# Side-chain replacements in a nanobody directed at gp17

A protein surface built largely from β-strands poses an awkward chemical problem: oily side chains lie beside charged ones, and a binder must cover the former without stranding the latter away from water. The site considered here, on the tail completion protein gp17 from Alphaproteobacteria, is such a surface, bordered by loops.

Target sequence: MNSEQGAAGALVSALVTVLREVAGLSQVSDGIPLQAGDAAAVIEAGPETDWGFKGGEGAEVRVAILVTCGGETPARARLLVERTRAAVATIGPDLAGWTLVGLTMLRSRVVREAGPKWIAVVEYRARMMRATVLG

Starting nanobody sequence: QVQLQESGGGLVQPGGSLRLSCAASGSFFSLSDMGWYRQTPGNQRELVATITSGGSTNYADSLKGRFTISRENAENTVYLQMNSLKPEDTAIYYCKYEFTLGSGVDSHYWGQGTQVTVSS

Structure prediction before any mutation:
Amino acid sequence: MNSEQGAAGALVSALVTVLREVAGLSQVSDGIPLQAGDAAAVIEAGPETDWGFKGGEGAEVRVAILVTCGGETPARARLLVERTRAAVATIGPDLAGWTLVGLTMLRSRVVREAGPKWIAVVEYRARMMRATVLG
Amino acid sequence: QVQLQESGGGLVQPGGSLRLSCAASGSFFSLSDMGWYRQTPGNQRELVATITSGGSTNYADSLKGRFTISRENAENTVYLQMNSLKPEDTAIYYCKYEFTLGSGVDSHYWGQGTQVTVSS
């Protein structure tokens, strides 16, 4: 699509696409929305740092996926996390001109928020490159 | 996006009290670290108080015992109780919402500020 798109933008776009297909998620947002409804997934992109290699561009991107949902127990949040992780595992390798060369889950946790409501947090590190054309 | 709405500022006599409030939009308040900062003309913004998502507090040394930060997660709100106000406390007070995850994801949001004026 746009050869000027950065690694974080390409990653977030891919995550939005796959997370919209997750059964049980009602909303997928790039960034924290003003209102997150029940069963919403939010993608927060973190820092992008140079992951240099010979002959091309490399980037390391940190990203968090937050899932909110209601319930008396965290069981529903855990289910949505498992579905989210499964969907994330399907992205790539080609992301809008970048190649995803590594995608590592760093941590996952579920915490209670006010009321019968839960937040799940899943954090990833992506390593991406733009391949040099080899003739 | 996170929006922060500050309130409770105003004009107060020395020795008086004010309670500042900062309401945050969004669902993830319970994971945030919140803070209050203040700024006078010509100076850098300075720390007043912080409160972590877990409830641990930290205060600027110069404000010992006069200011108390607290949070109410059910209302997505952080508070600053300011007692024994002095003319040097006159400043614009800013709320900060910080969303820091693990070693990598770090998002910061600031309010527009609320003026506190302590007239001598």

All structures and binding outcomes here are computed predictions, and none rests on experiment. In the starting model, the nanobody's N-terminus lies along the target loop carrying Ile32 and Leu34, while its binding loops CDR1 and CDR3 cover the strands. Each round makes replacements in the template, the best nanobody so far. Numbering is sequential along each chain and follows no antibody scheme.

## 1. Ser27→Val/Ser30→Ala

In CDR1, Ser27 hydrogen-bonds to the backbone of target Ala36, and Ser30 touches and hydrogen-bonds to target Glu113. The variant is expected to be a stronger binder and becomes the template. Val27 only grazes target Glu113, whereas Ala30 rests against it and bonds to it through the backbone. The hydroxyls appear dispensable, but the contacts do not explain the gain, and neither replacement can be credited alone.

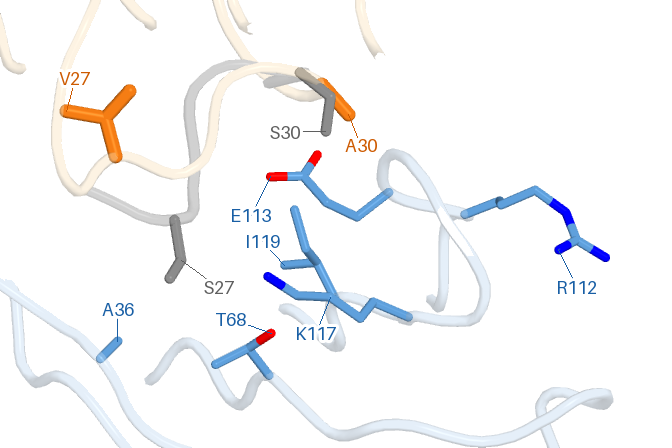
Ser27→Val/Ser30→Ala is shown with old side chains in gray, new ones in orange and target residues, including Ala36 and Glu113, in blue. Throughout, dashed lines are the polar contacts of just the one model drawn; the text follows the consensus of the predictions, so the two can differ.

## 2. Asp106→Phe

Asp106, in CDR3, has no lasting contact with the target. With phenylalanine here, the nanobody is expected to be a much stronger binder, and the replacement is carried forward. The ring lies across target Glu44, Ala45, Gly46 and Pro47, and reaches Arg62, Val63, Ala64 and Glu123. The small glycine and alanines probably leave a flat floor that suits an aromatic ring. Removing a negative charge near the target's glutamates may also help.

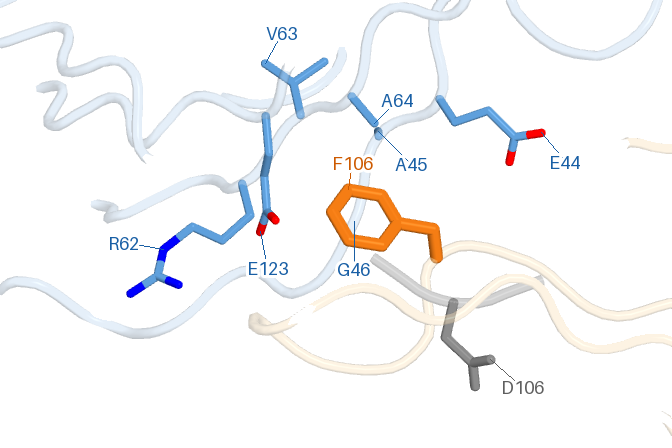
Asp106→Phe is shown with target Glu44, Gly46, Arg62 and Ala64.

## 3. Phe28→Asp/Phe106→Leu

Phe28 of CDR1 sits among target Ile32, Val42, Leu66, Thr68 and Ile119, while Phe106 covers the patch around target Gly46. A much weaker binder is expected, so the template stands. The model yields no reliable arrangement of the complex from which to read contacts. A carboxylate would plausibly be costly among oily side chains, but its effect cannot be separated from that of the leucine.

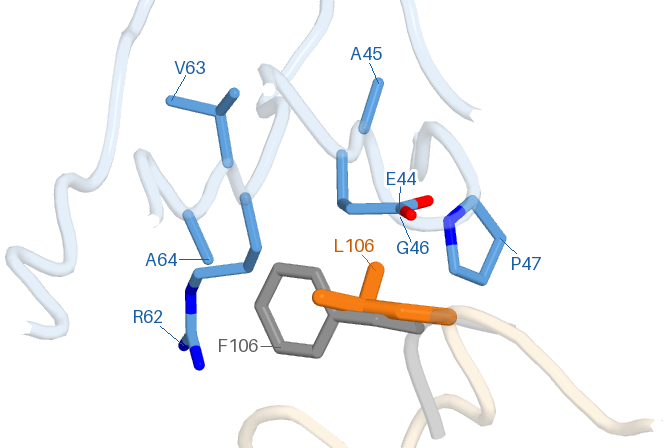
Phe106→Leu is shown with target Glu44, Gly46, Pro47 and Ala64.

## 4. Phe29→Arg/Phe106→Asn

Phe29 of CDR1 makes a backbone hydrogen bond to target Glu113, and Phe106 spans the target strands bearing Gly46 and Ala64. This design is expected to be a much weaker binder and is dropped. Arg29 keeps the backbone bond, but Asn106 finds no steady partner. A small polar amide probably cannot stand in for the ring, although the arginine may share the blame.

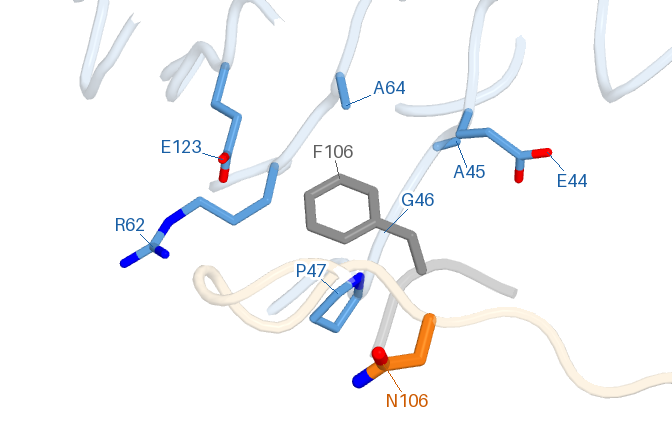
Phe106→Asn is shown with target Gly46, Pro47, Arg62 and Ala64.

## 5. Phe29→Asn/Leu101→Tyr

Phe29 bonds through the backbone to target Glu113, and Leu101 of CDR3 leans on target Glu123. The pair is expected to make a much weaker binder and is not kept. Asn29 retains its bond. Tyr101 touches target Arg107, Arg109, Val121 and Glu123, and hydrogen-bonds to the target backbone at Arg109 and Val121. Meanwhile, nanobody Gln1 releases target Leu34, and nanobody Phe28 leaves target Val42, suggesting that local gains come at the expense of fit elsewhere.

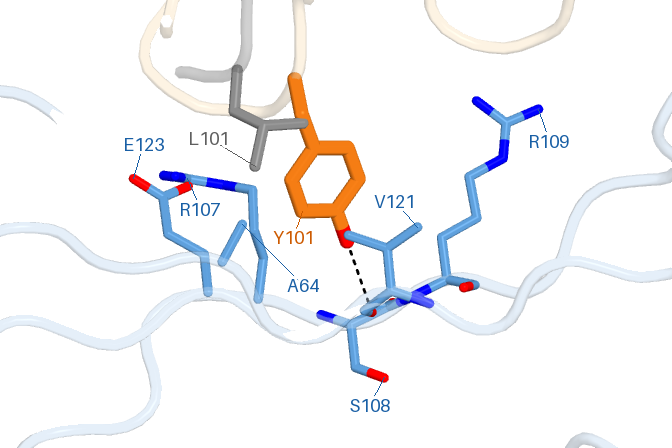
Leu101→Tyr is shown with target Arg107, Arg109, Val121 and Glu123.

## 6. Leu101→Tyr/Gly102→Tyr

Leu101 contacts target Glu123, while its neighbour Gly102 just brushes target Arg107 and Glu123. The template is retained, since the variant is expected to be a much weaker binder. Tyr101 meets target Ala64, Val121 and Glu123, but Tyr102 hardly reaches that glutamate. Nanobody Ser103 loses its hydrogen bond to target Arg62, so the adjacent rings may crowd the loop out of position.

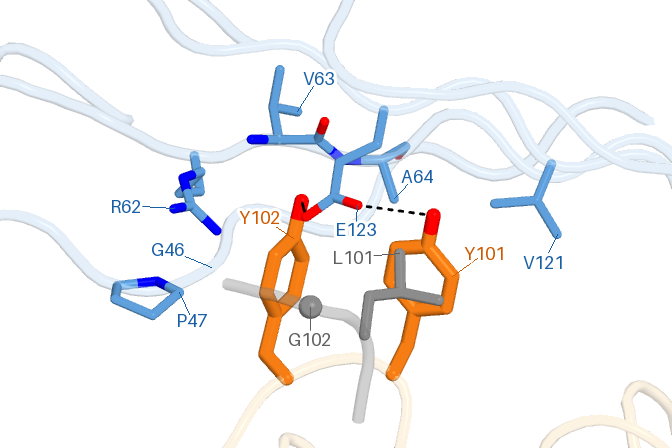
Leu101→Tyr/Gly102→Tyr is shown with target Arg62, Ala64, Val121 and Glu123.

## 7. Phe99→Pro/Phe106→Leu

Phe99 of CDR3 rests on target Glu44, Ala64 and Leu66, next to the surface covered by nanobody Phe106. The result is expected to be a much weaker binder and is discarded. No dependable binding geometry emerges. Proline may distort the loop's backbone, and leucine may cover the strands less well than a ring, but this round cannot distinguish the two.

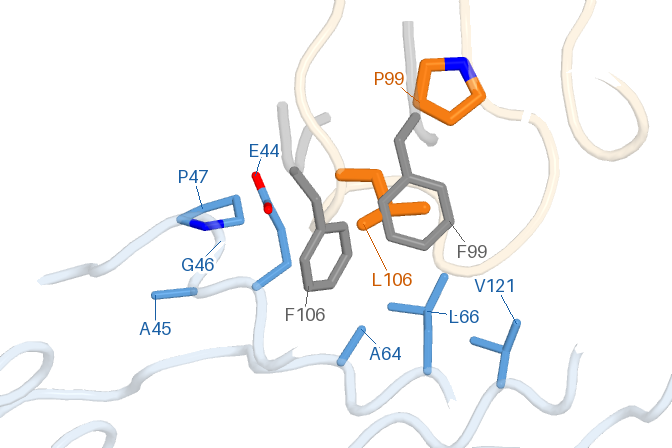
Phe99→Pro/Phe106→Leu is shown with target Glu44, Gly46, Ala64 and Leu66.

## 8. Phe28→Val/Ser103→Trp

Phe28 occupies the hydrophobic cluster around target Val42 and Leu66, and Ser103 of CDR3 hydrogen-bonds to target Arg62 and Glu123. Here a much weaker binder is expected, and the template is unchanged. The nanobody cannot be placed on the target with any certainty. Valine may be too short for the cluster, tryptophan too bulky for its position, or both.

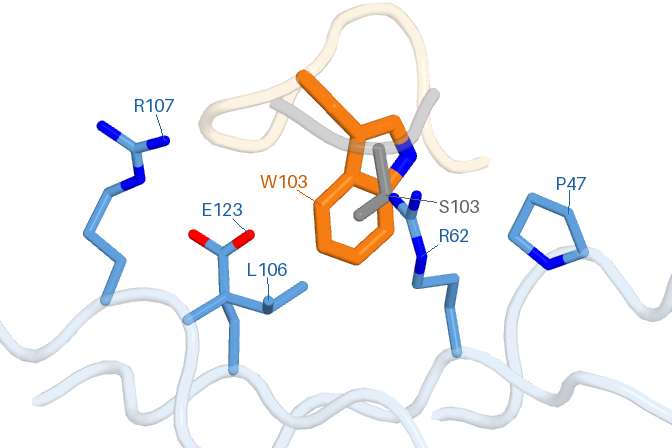
Ser103→Trp is shown with target Arg62, Leu106 and Glu123.

## 9. Phe99→Leu/Gly102→Leu

Phe99 touches target Glu44, Ala64 and Leu66, whereas Gly102 merely skims target Arg107 and Glu123. This variant is expected to be a stronger binder and takes over as the template. Leu99 still reaches target Glu44 and Leu66. Leu102 settles against target Leu106 and Arg107 and makes a backbone hydrogen bond to target Glu123, while nanobody Ser103 gives up its bonds to that glutamate. The added nonpolar contact is a plausible source of the gain, though neither replacement is tested alone.

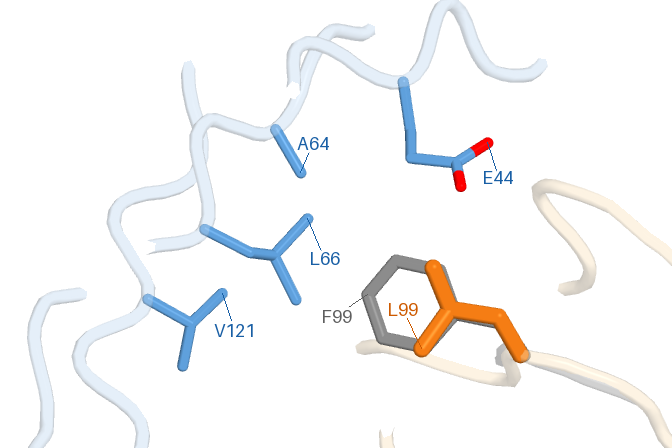
Phe99→Leu is shown with target Glu44, Ala64, Leu66 and Val121.

## 10. Ala30→Arg/Ser103→Phe

Ala30 lies against target Glu113, and Ser103 touches and hydrogen-bonds to target Arg62. Expected to be a weaker binder, the variant is set aside. Arg30 keeps only the backbone bond to target Glu113. Phe103 contacts target Arg62 and Leu106 but lacks the serine's hydrogen bond. Either larger side chain may fit less closely, and the arginine forms no salt bridge in compensation.

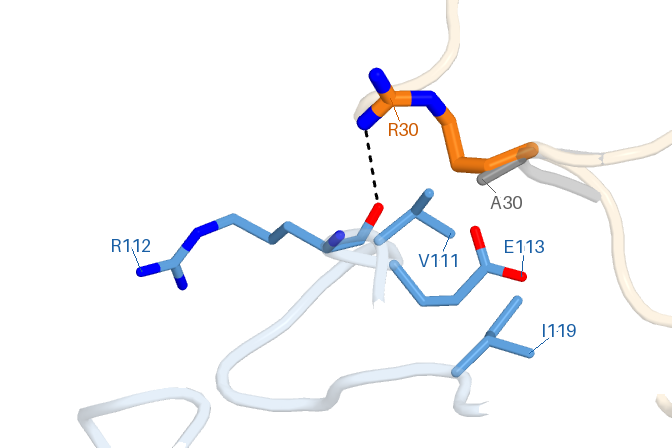
Ala30→Arg is shown with target Val111, Arg112, Glu113 and Ile119.

## 11. Ser103→Ala

Ser103 sits against target Arg62 and hydrogen-bonds to it. The alanine variant is expected to be about as strong a binder as the template, which keeps its serine. Ala103 touches target Arg62 and Glu123 and makes backbone hydrogen bonds to both. The hydroxyl therefore seems optional, perhaps because a small residue lets the backbone supply the polar contacts.

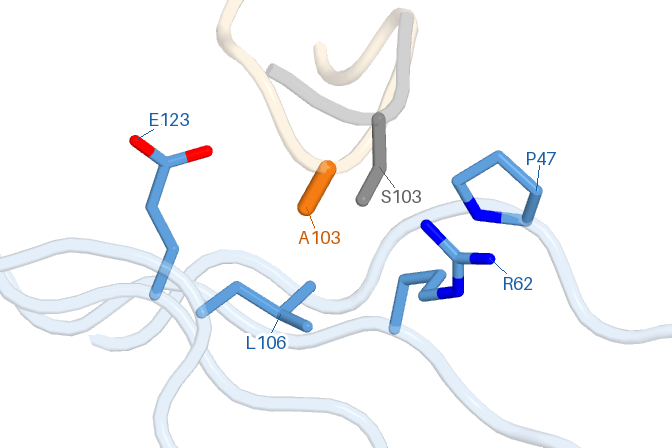
Ser103→Ala is shown with target Pro47, Arg62 and Glu123.

## 12. Phe29→Arg

Phe29 engages the target only by a backbone hydrogen bond to Glu113. Arginine alone is expected to give a much weaker binder, so phenylalanine stays. The bond survives, and local contacts do not explain the loss. Farther away, nanobody Leu31 parts from target Val121, and nanobody Leu102 from target Leu106. The ring may support the shape of CDR1. This result also means that the loss in round 4 cannot be assigned to Phe106→Asn alone.

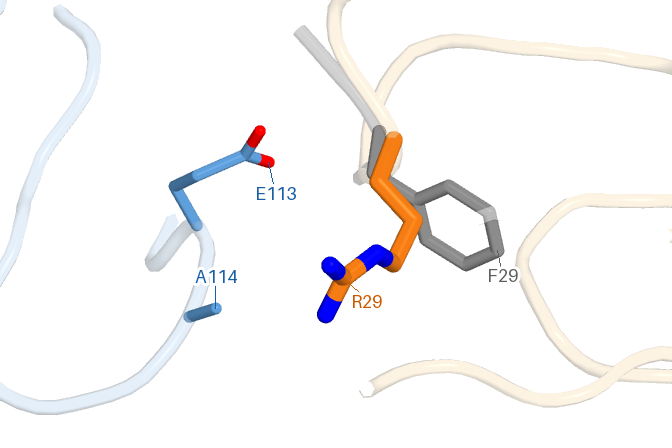
Phe29→Arg is shown with target Glu113 and Ala114.

## 13. Phe29→Tyr/Phe106→Met

Phe29 has its backbone bond to target Glu113, and Phe106 covers target Glu44 through Pro47 and Arg62 through Ala64. A weaker binder is expected, and neither replacement is adopted. Tyr29 preserves the bond. Met106 touches target Glu44, Gly46, Val63 and Ala64 but misses Ala45, Pro47 and Arg62. Both replacements conserve much of the original chemistry, which may explain why the loss is milder than in round 4.

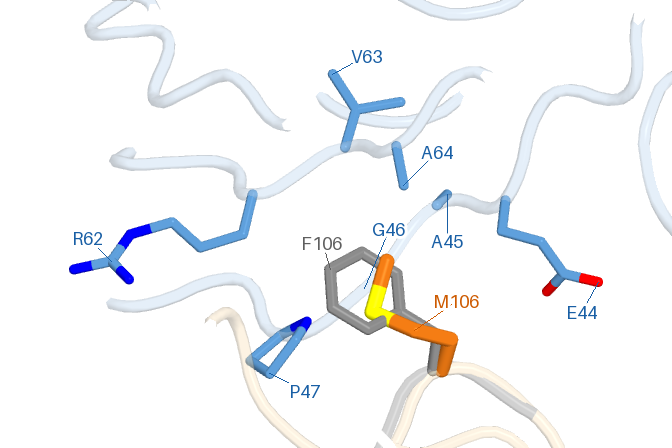
Phe106→Met is shown with target Glu44, Gly46, Val63 and Ala64.

## 14. Phe28→Trp

In the current template, Phe28 nestles among target Ile32, Val42, Leu66 and Ile119. The tryptophan variant is expected to be a much weaker binder and goes no further. Trp28 keeps those partners, adds target Thr68 and hydrogen-bonds to target Glu44. However, nanobody Gln1 loses its backbone bonds to target Pro33 and Leu34, and nanobody Val2 leaves target Ile32. The larger ring probably displaces the neighbouring N-terminus.

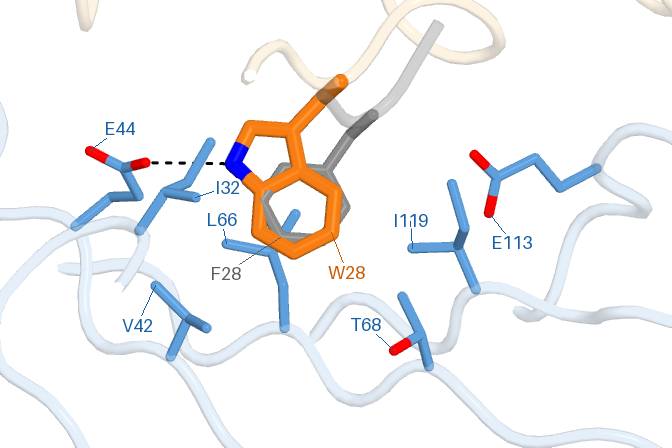
Phe28→Trp is shown with target Ile32, Val42, Glu44 and Leu66.

## 15. Tyr109→Thr

Tyr109, at the end of CDR3, makes only glancing contact with target Ile32. With threonine the design is expected to be a weaker binder, and the template holds. Thr109 has no persistent target contact, and nanobody Ser107 loses its hydrogen bond to target Glu44. The tyrosine may thus act indirectly, by bracing the loop.

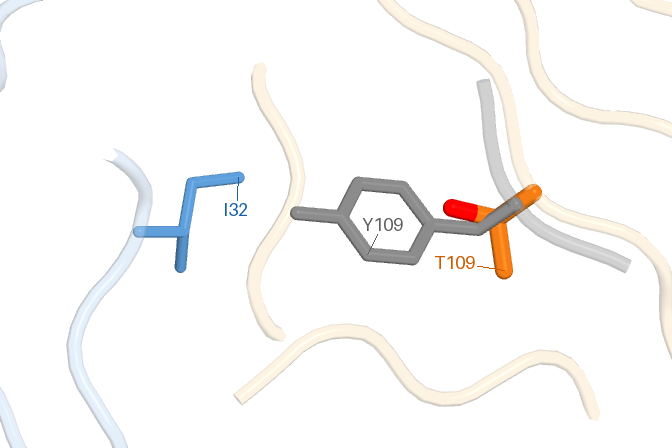
Tyr109→Thr is shown with target Ile32.

## 16. Phe28→Ile/Phe106→Leu

Phe28 fills the cluster around target Leu66 and Ile119, and Phe106 lies over target Gly46 and its neighbours. This combination is expected to be a much weaker binder and is not carried forward. Ile28 reaches only target Ile119, the new leucine makes no stable contact, and nanobody Gln1 detaches from target Pro33 and Leu34. Hydrophobicity alone seems insufficient, with ring shape probably mattering at one or both positions.

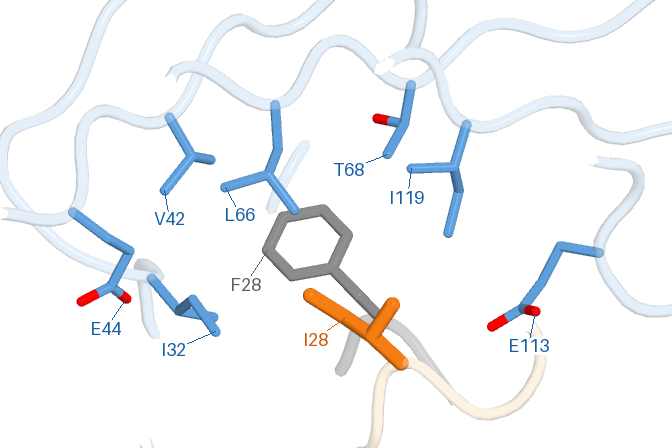
Phe28→Ile is shown with target Ile32, Val42, Leu66 and Ile119.

## 17. Gly26→Ile/Phe29→His

Gly26 of CDR1 scarcely meets target Ile32, and Phe29 bonds through the backbone to target Glu113. The variant is expected to be a much weaker binder, leaving the template in place. Ile26 contacts target Ala36, while His29 keeps the bond and also rests on target Glu113. The nanobody's N-terminus rearranges, as Gln1 loses its bond to target Pro33 and Val2 gains one to target Ile32. Losing either the flexible glycine or the phenyl ring may reshape CDR1.

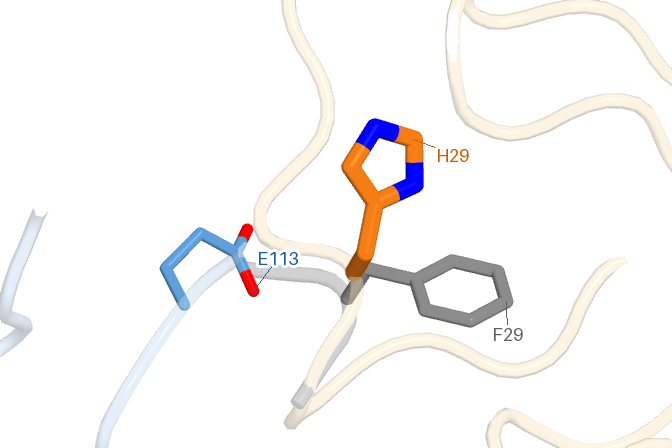
Phe29→His is shown with target Glu113.

## The resulting design and what gp17 favors

The best design overall comes from round 9 and carries Ser27→Val/Ser30→Ala/Phe99→Leu/Gly102→Leu/Asp106→Phe. It is expected to be a much stronger binder than the starting nanobody, and its interface is modelled with confidence.

Final sequence: QVQLQESGGGLVQPGGSLRLSCAASGVFFALSDMGWYRQTPGNQRELVATITSGGSTNYADSLKGRFTISRENAENTVYLQMNSLKPEDTAIYYCKYELTLLSGVFSHYWGQGTQVTVSS

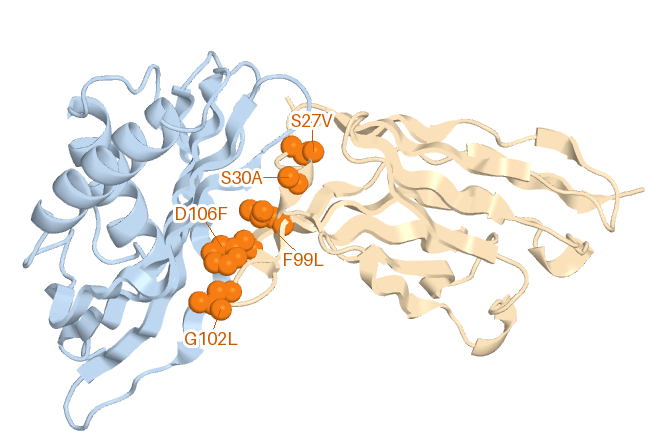
The whole final complex is shown with the target in pale blue, the nanobody in pale orange and side chains that differ from the start as orange spheres.

The predictions favor a binder anchored by phenylalanines at positions 28 and 106. The first fits the target's cluster of Ile32, Val42, Leu66 and Ile119, and the second covers the strands around target Gly46 and Ala64. Nanobody Phe29 and Tyr109 are also worth keeping, probably as supports for the loops.

Around these anchors, the favored binder has leucines at 99, 101 and 102, valine at 27, alanine at 30, and serine or alanine at 103. It meets target Glu44, Arg62, Glu113 and Glu123 with backbone groups and serine hydroxyls, and pairs its N-terminal backbone with target Pro33 and Leu34.

The predictions disfavor tryptophan at binder position 28 and arginine at 29. Smaller residues at 28 or 106, tyrosine at 101, and bulky residues at 26, 30 or 103 also fare poorly, although only in paired replacements. New contacts deserve particular caution when they come with a loosened N-terminus, because such designs are repeatedly predicted to bind more weakly.